# Fitting a minibinder to a basic patch on a Serratia nickase/helicase protein

A surface rich in arginine and lysine poses an awkward chemical problem. Those side chains end in positive charges that water solvates well, but they also have long nonpolar stems, so a binder has to balance charge pairing, hydrogen bonding and packing. The site here was of that kind, spread over helices, loops and strands of a conjugal transfer nickase/helicase domain-containing protein from Serratia.

Target sequence: MQEIAVTTEQPINVPAAEDNSGETFWQWLCVGFREGQIPVNQEGARAHMVSGFVFLCVPEIFHLYIKECGKARSDRNGIQKAFEKMGKHRVRKGQRFFIGHLYQEPAGCGPYKRINGYLVKANSLYGGSNVPKDSPFLLIP

Starting 90-residue minibinder: QYFRFPDPEDEEDFRRLLRRAARSGTADAVDDVAFFMAQFGFDPGPGMFEYMRDALREDLGDEYSDAEIDELVEEIREHARKEYGIDYDQ

Structure prediction before any mutation:
């Protein structure tokens, strides 16, 4: 019987890891955008370029993160709140979201749906990497 | 018209948050429900709060009275209005 395997010196569930959940999400975004692993500017994308910003579709970008990184869906609120505390997103008149019109077809015409999103400076995510052109699918009215 | 979540997984997540708010009674649990509501770009209209009452009655009606459920839903409504600017009962 492996008593040593049952008793760990440090709890497997380390509470301090949740202090970092926003930073972990942020790093996933940065790596994902810079390496082209997160789709942008295309049908079904959960991030769209708009005038020097990236519009991060909410809640969809967190659903992608959760799925890709094996998080529990119950973690989303906590991850999102931790991300907001980092202050990476633009806030206008106390509003943390911008409303986007997400079109089904390119060129910003035809049917669209209203979605919430964070605006984050594209250079904050891409650093010195090339920033993609603006999305043909998303307009901020 | 009766409110319904477009995505069943979002509906399940929301109902889980509602149940936790009812059982814990904490301000943080109430905030989690309101925070979740604030994420969506569509306007569910006044039916959102009736949906909450129905969901809580269905899930926890054996544990809580209608009056207790109404009180929780009203607490969530006021918190959502105050903290996130959500007011579906214009």

All structures and outcomes below were computed by a predictive model, and none was checked by experiment.

In the starting design, binder E9, D10 and D13 on helix 1 formed salt bridges with target R73, while binder D31 and D32 on helix 2 paired with target K81. Further along helix 2, F35 lay against target N77, Q80, K81 and E84, and binder F36 rested on target R76. The end of that helix met target V58, P59, Q80, F97 and N116.

## 1. A38H + Q39D

The helix 2 substitutions A38H + Q39D were predicted to boost binding greatly. Binder A38 had offered only a backbone hydrogen bond to target N116. H38 kept it, hydrogen-bonded to target R96 and packed against R96 and F97. Binder D39 gave up the glutamine's contact with target F97, retained V58, Q80 and N116, and added salt bridges to R76 and R96.

Both new side chains plausibly suited this arginine-lined area, but their contributions could not be separated. Both were carried forward.

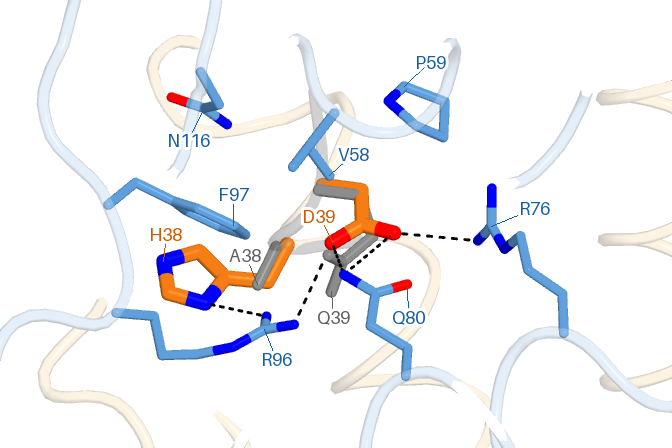
Binder Q39D and A38H near target R76, Q80, R96, F97 and N116, with old side chains in gray, new ones in orange and target residues in blue. In every panel, a dashed line is a polar contact in that particular model; some don't hold up in repeat predictions, and the text doesn't count them.

## 2. D13E + D39N

With D13E + D39N, predicted affinity stayed about level with the best design so far. On helix 1, binder E13 left target R73 and lay against S74. Binder N39 lost the salt bridges to target R76 and R96 but preserved the contacts with V58, Q80 and N116.

New salt bridges from binder D7 to target R73 and from binder D10 to target R76 may have compensated. Alternatively, the compact polar shape shared by aspartate and asparagine mattered more than charge. Neither substitution was kept.

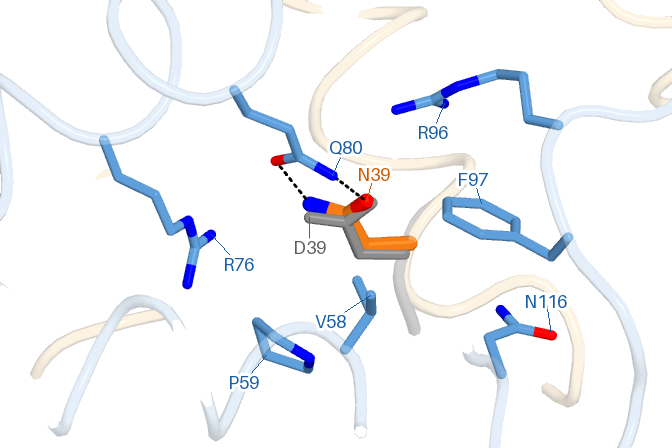
Binder D39N among target V58, R76, Q80, R96 and N116.

## 3. L17F + F36L

The L17F + F36L variant was far less likely to bind, by the model. Binder L17 on helix 1 had only grazed target N77, while binder F36 had covered target R76 and N77. The variant could not be placed reliably, so there were no new contacts to interpret. Crowding at position 17 or poorer packing at 36 could have been responsible, and both substitutions were dropped.

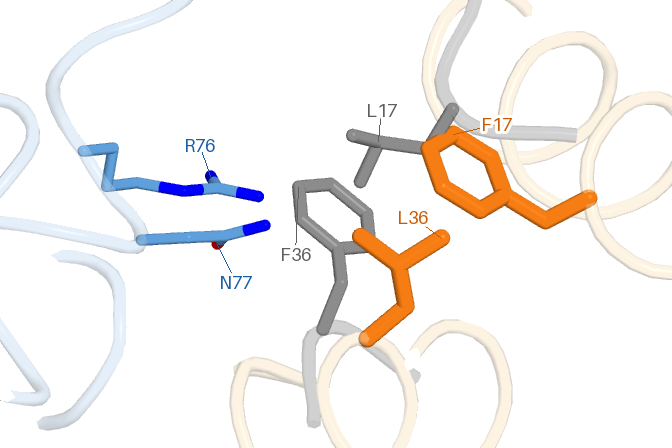
Binder F36L and L17F beside target R76 and N77.

## 4. F35R + F42P

F35R + F42P sent predicted affinity sharply down. Binder F35 had nestled among target N77, Q80, K81, E84 and R96, with a backbone hydrogen bond to R96. Binder F42, in the loop after helix 2, had no persistent contact at this stage.

No trustworthy complex emerged. Arginine would have brought positive charge close to target K81 and R96, and proline could have distorted the loop, so either might have done harm. The pair was discarded.

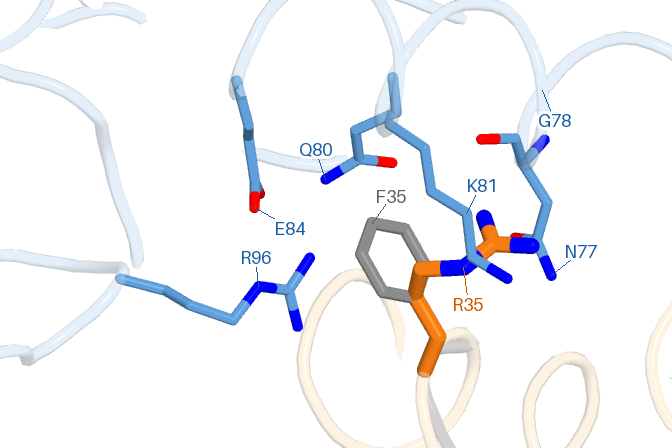
Binder F35R, overlaid on the earlier design's pose, with target N77, Q80, K81, E84 and R96.

## 5. F35W + H38V

Combining F35W + H38V was predicted to diminish binding severely, and it left the binding arrangement uncertain. Tryptophan preserved aromatic character at binder position 35 but may have been too large for the space between target K81 and R96. Valine could not reproduce the hydrogen bond from binder H38 to target R96, and its branched side chain is generally less comfortable in a helix. F35 and H38 stayed.

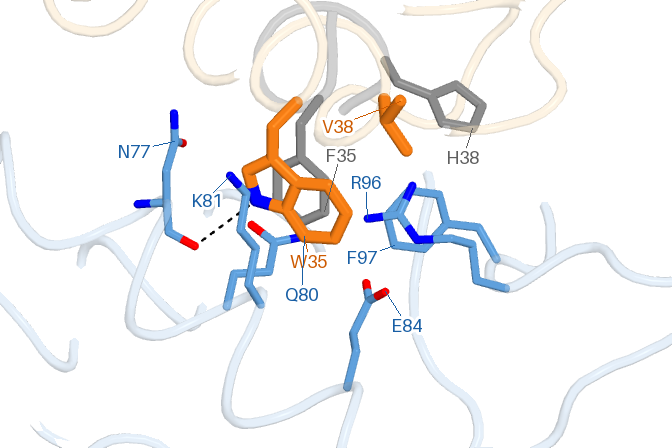
Binder F35W and H38V with target Q80, K81, E84, R96 and F97.

## 6. F36D + D39Y

For F36D + D39Y, predicted affinity fell steeply. Binder D36 replaced aromatic packing with a salt bridge to target R76 and a hydrogen bond to N77. Binder Y39 spread across target V58, P59, R76, Q80 and F97 and hydrogen-bonded to R76, but lacked the aspartate's salt bridges and its hydrogen bond to Q80.

Elsewhere, binder H38 lost its hydrogen bond to target R96, and binder D13 and F35 stopped packing against target R73 and N77, respectively. The new contacts may have come at the cost of the surrounding fit. The variant was set aside.

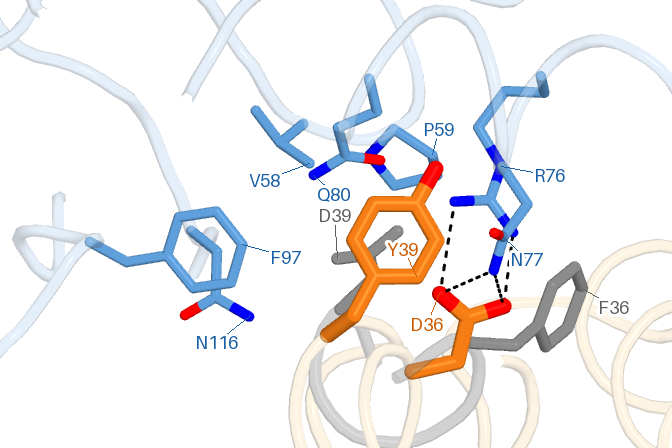
Binder D39Y and F36D with target V58, P59, R76, N77, Q80 and F97.

## 7. F35M

On its own, F35M made the design much less likely to bind, by the model. Methionine still reached target Q80, K81 and R96, but lost N77, E84 and the backbone hydrogen bond to R96. Binder F36 also came away from target R76 and N77, although binder F40 picked up target H63.

This single substitution showed that a hydrophobic side chain was not enough here. The flat, rigid phenyl ring probably helped seat the neighboring part of helix 2 as well, and it was retained.

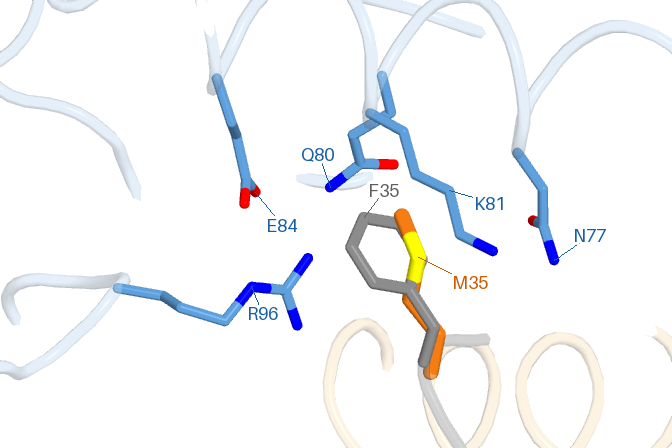
Binder F35M facing target N77, Q80, K81, E84 and R96.

## 8. Y64F + E75R

With Y64F + E75R, predicted affinity rose. Neither binder position, 64 in a loop or 75 on helix 4, made lasting contact with the target before or after. Binder D10 gained a salt bridge to target R76, but the contacts did not explain how the substitutions helped or which one mattered. Both became part of the best design so far.

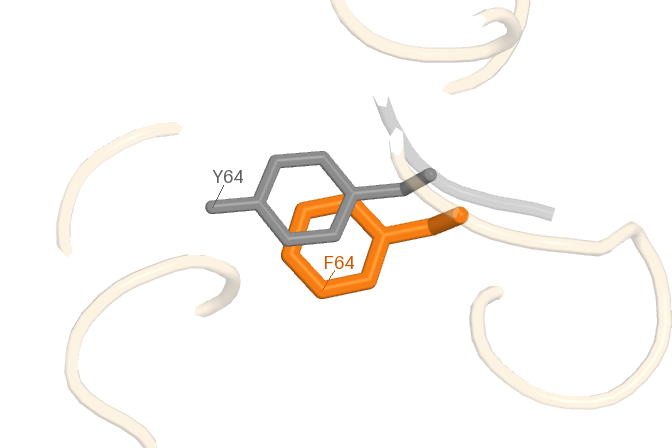
Binder Y64F, with no target residue near enough to be drawn.

## 9. D39T + F42Y

The pairing D39T + F42Y was predicted to diminish binding greatly. Binder T39 hydrogen-bonded to target Q80, R96 and N116 and packed against Q80 and F97, but lost V58 and the salt bridges to R76 and R96. Binder F42 had by now settled against target I99, whereas Y42 found no stable partner. The bridge from binder D10 to target R76 also disappeared.

A branched residue may have fitted poorly at 39, or the added hydroxyl may have disfavored packing at 42. Neither substitution was adopted.

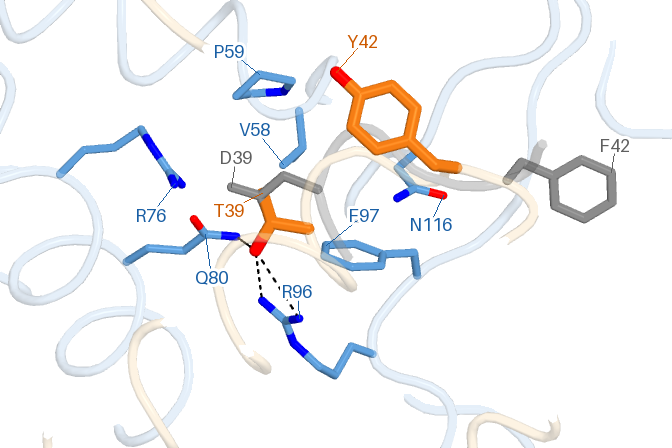
Binder D39T and F42Y with target V58, R76, Q80, R96, F97 and N116.

## 10. G41V

G41V, in the loop just after helix 2, was predicted to boost binding. The glycine had only brushed target N116, whereas valine made a backbone hydrogen bond to it. Next door, binder F42 gained packing against target I115 and N116.

Valine allows fewer backbone conformations than glycine and favors extended ones, so it may have held the loop alongside this target strand. V41 was carried forward.

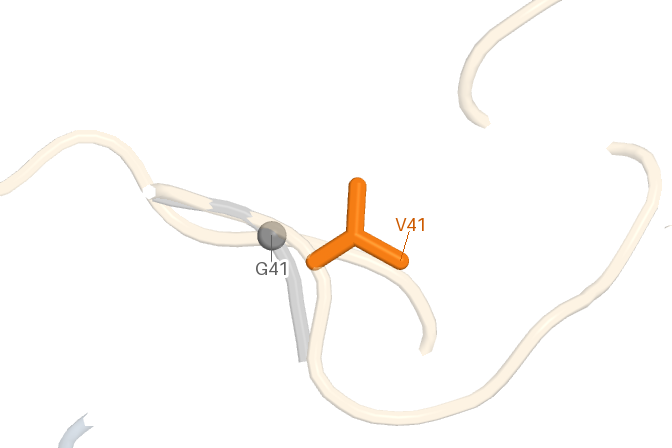
Binder G41V, shown without target residues because none lay within drawing range.

## 11. R16H

R16H left predicted affinity essentially unchanged. This helix 1 position did not engage the target consistently as either arginine or histidine. Removing a positive charge might seem useful opposite a basic surface, but this one was apparently too peripheral to matter. The binder kept R16.

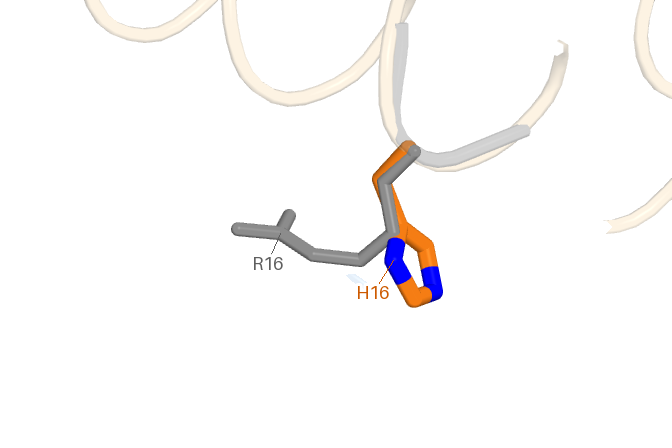
Binder R16H, with no target residue close enough to appear.

## 12. D31S + D39K

After D31S + D39K, binding was far less likely, by the model, and no dependable placement was found. Binder D31 had paired with target K81, and binder D39 with target R76 and R96. Serine removed the charge at 31, while lysine put a long cation where aspartate had sat between arginines. Repulsion was a reasonable suspect, though the loss at 31 could also have contributed. Both aspartates stayed.

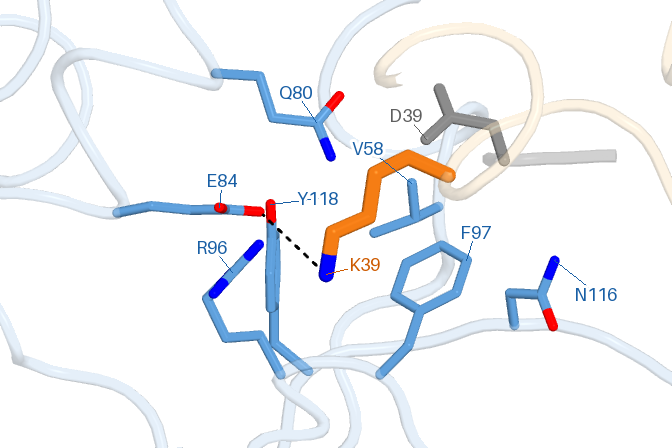
Binder D39K with target V58, Q80, E84, R96, F97 and N116.

## 13. D31N + F35H

D31N + F35H produced a large fall in predicted affinity, with no well-defined complex to inspect. Both substitutions roughly preserved shape while altering chemistry. Asparagine could not form the salt bridge from binder D31 to target K81, and histidine offered a smaller, more polar ring than binder F35. Both original residues had touched K81, so the losses may have compounded. The variant was not kept.

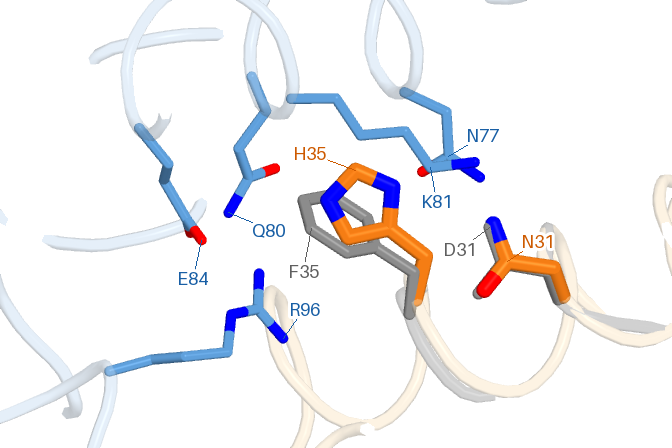
Binder F35H and D31N, superimposed on the earlier design's pose, near target N77, Q80, K81, E84 and R96.

## 14. D7S

The D7S variant was about as likely to bind as the best design so far, by the model. Binder D7, in the loop before helix 1, had made only glancing contact with target H63 and R73, and serine held no regular contact. Binder E9 also stopped packing against target R73. The other acidic residues around R73 probably made this edge forgiving. D7 remained.

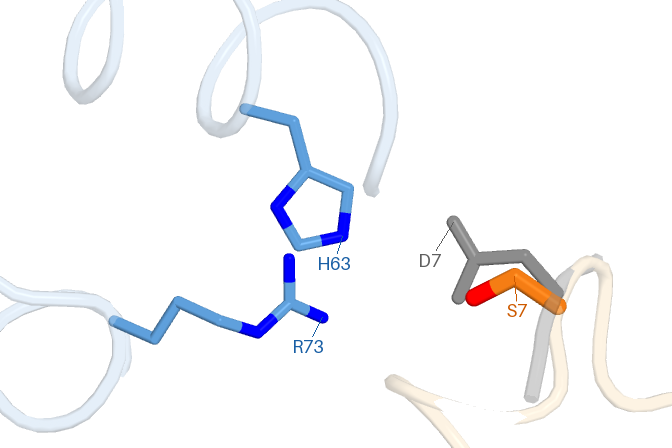
Binder D7S near target H63 and R73.

## 15. F35N + D39W

F35N + D39W was predicted to diminish binding drastically, and the model could not settle on a reliable complex. Asparagine removed the broad nonpolar face at binder position 35. Tryptophan put a bulky ring at 39, where aspartate had fitted against target V58 and P59 while bonding to R76, Q80 and R96. Aromatic and small polar side chains apparently could not trade places on this helix, and the variant was dropped.

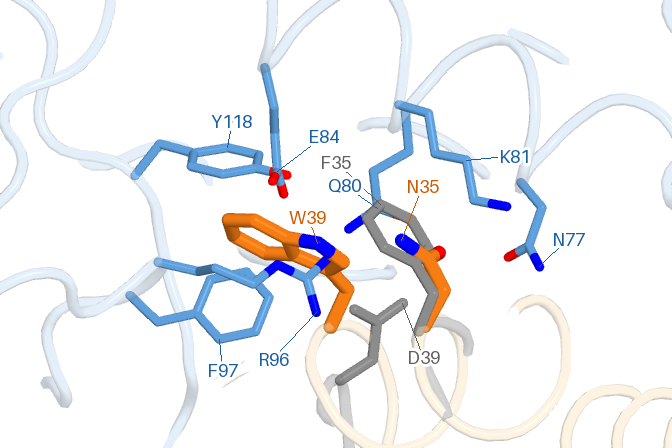
Binder D39W and F35N, placed on the earlier design's pose, with target N77, Q80, K81, E84, R96 and F97.

## 16. F36M + F49Y

F36M + F49Y raised predicted affinity. Binder M36 kept the packing against target N77 but released R76, while position 49 on binder helix 3 had no sustained target contact in either form. Binder P6 gained packing against target E60.

A flexible methionine may have let the binder settle differently, or tyrosine may have acted through the binder's own fold. The contacts did not distinguish these possibilities, and both substitutions were kept.

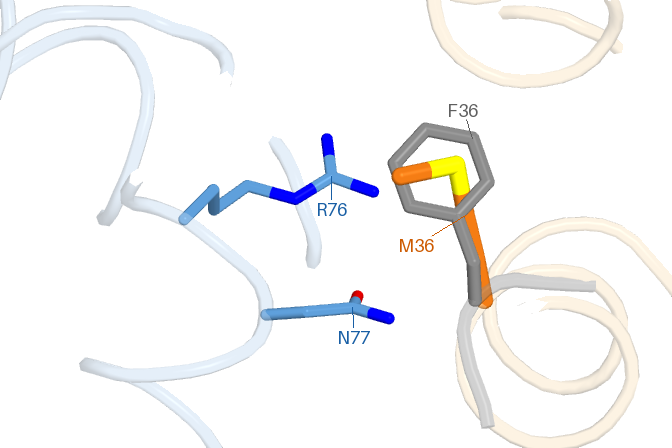
Binder F36M next to target R76 and N77.

## The resulting design

Variant 16 was the best overall, carrying F36M + A38H + Q39D + G41V + F49Y + Y64F + E75R. Its interface was modelled with confidence, and its predicted affinity was far above that of the start.

Final sequence: QYFRFPDPEDEEDFRRLLRRAARSGTADAVDDVAFMMHDFVFDPGPGMYEYMRDALREDLGDEFSDAEIDELVERIREHARKEYGIDYDQ

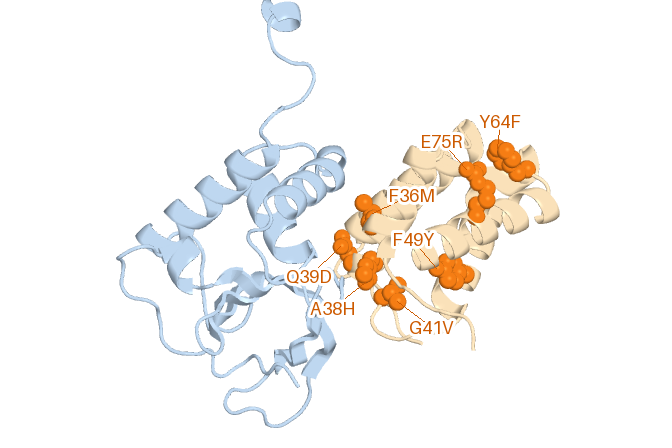
The whole final complex, with the target in pale blue, the binder in pale orange and side chains that differ from the start as orange spheres.

## What this target wants from a binder

The predictions favored an interface centered on binder helix 2, with phenylalanine at 35 lying across target N77, Q80, K81, E84 and R96. Every variant that replaced it fared much worse, although only methionine was tested alone. At binder position 39 they favored a short polar residue hydrogen-bonding to target Q80. Aspartate also paired with target R76 and R96, while asparagine was tolerated alongside D13E. Histidine at binder 38, against target R96 and F97, and methionine at binder 36, against target N77, each belonged to a favorable pair.

Beyond the helix, the model preferred valine to glycine at binder 41, with binder F42 packed along target R114, I115 and N116. Acidic binder residues lined the rim: D7, E9, D10 and D13 met target R73, D31 and D32 met target K81, and D43 met target R114. The group around R73 tolerated some change, whereas D31 was never tested alone.

The predictions argued against replacing binder F35 and, less directly because the substitutions came in pairs, against bulky, beta-branched or positive side chains at 39. They favored a snug aromatic anchor, a compact polar residue one helical turn later, and carboxylates around the edge.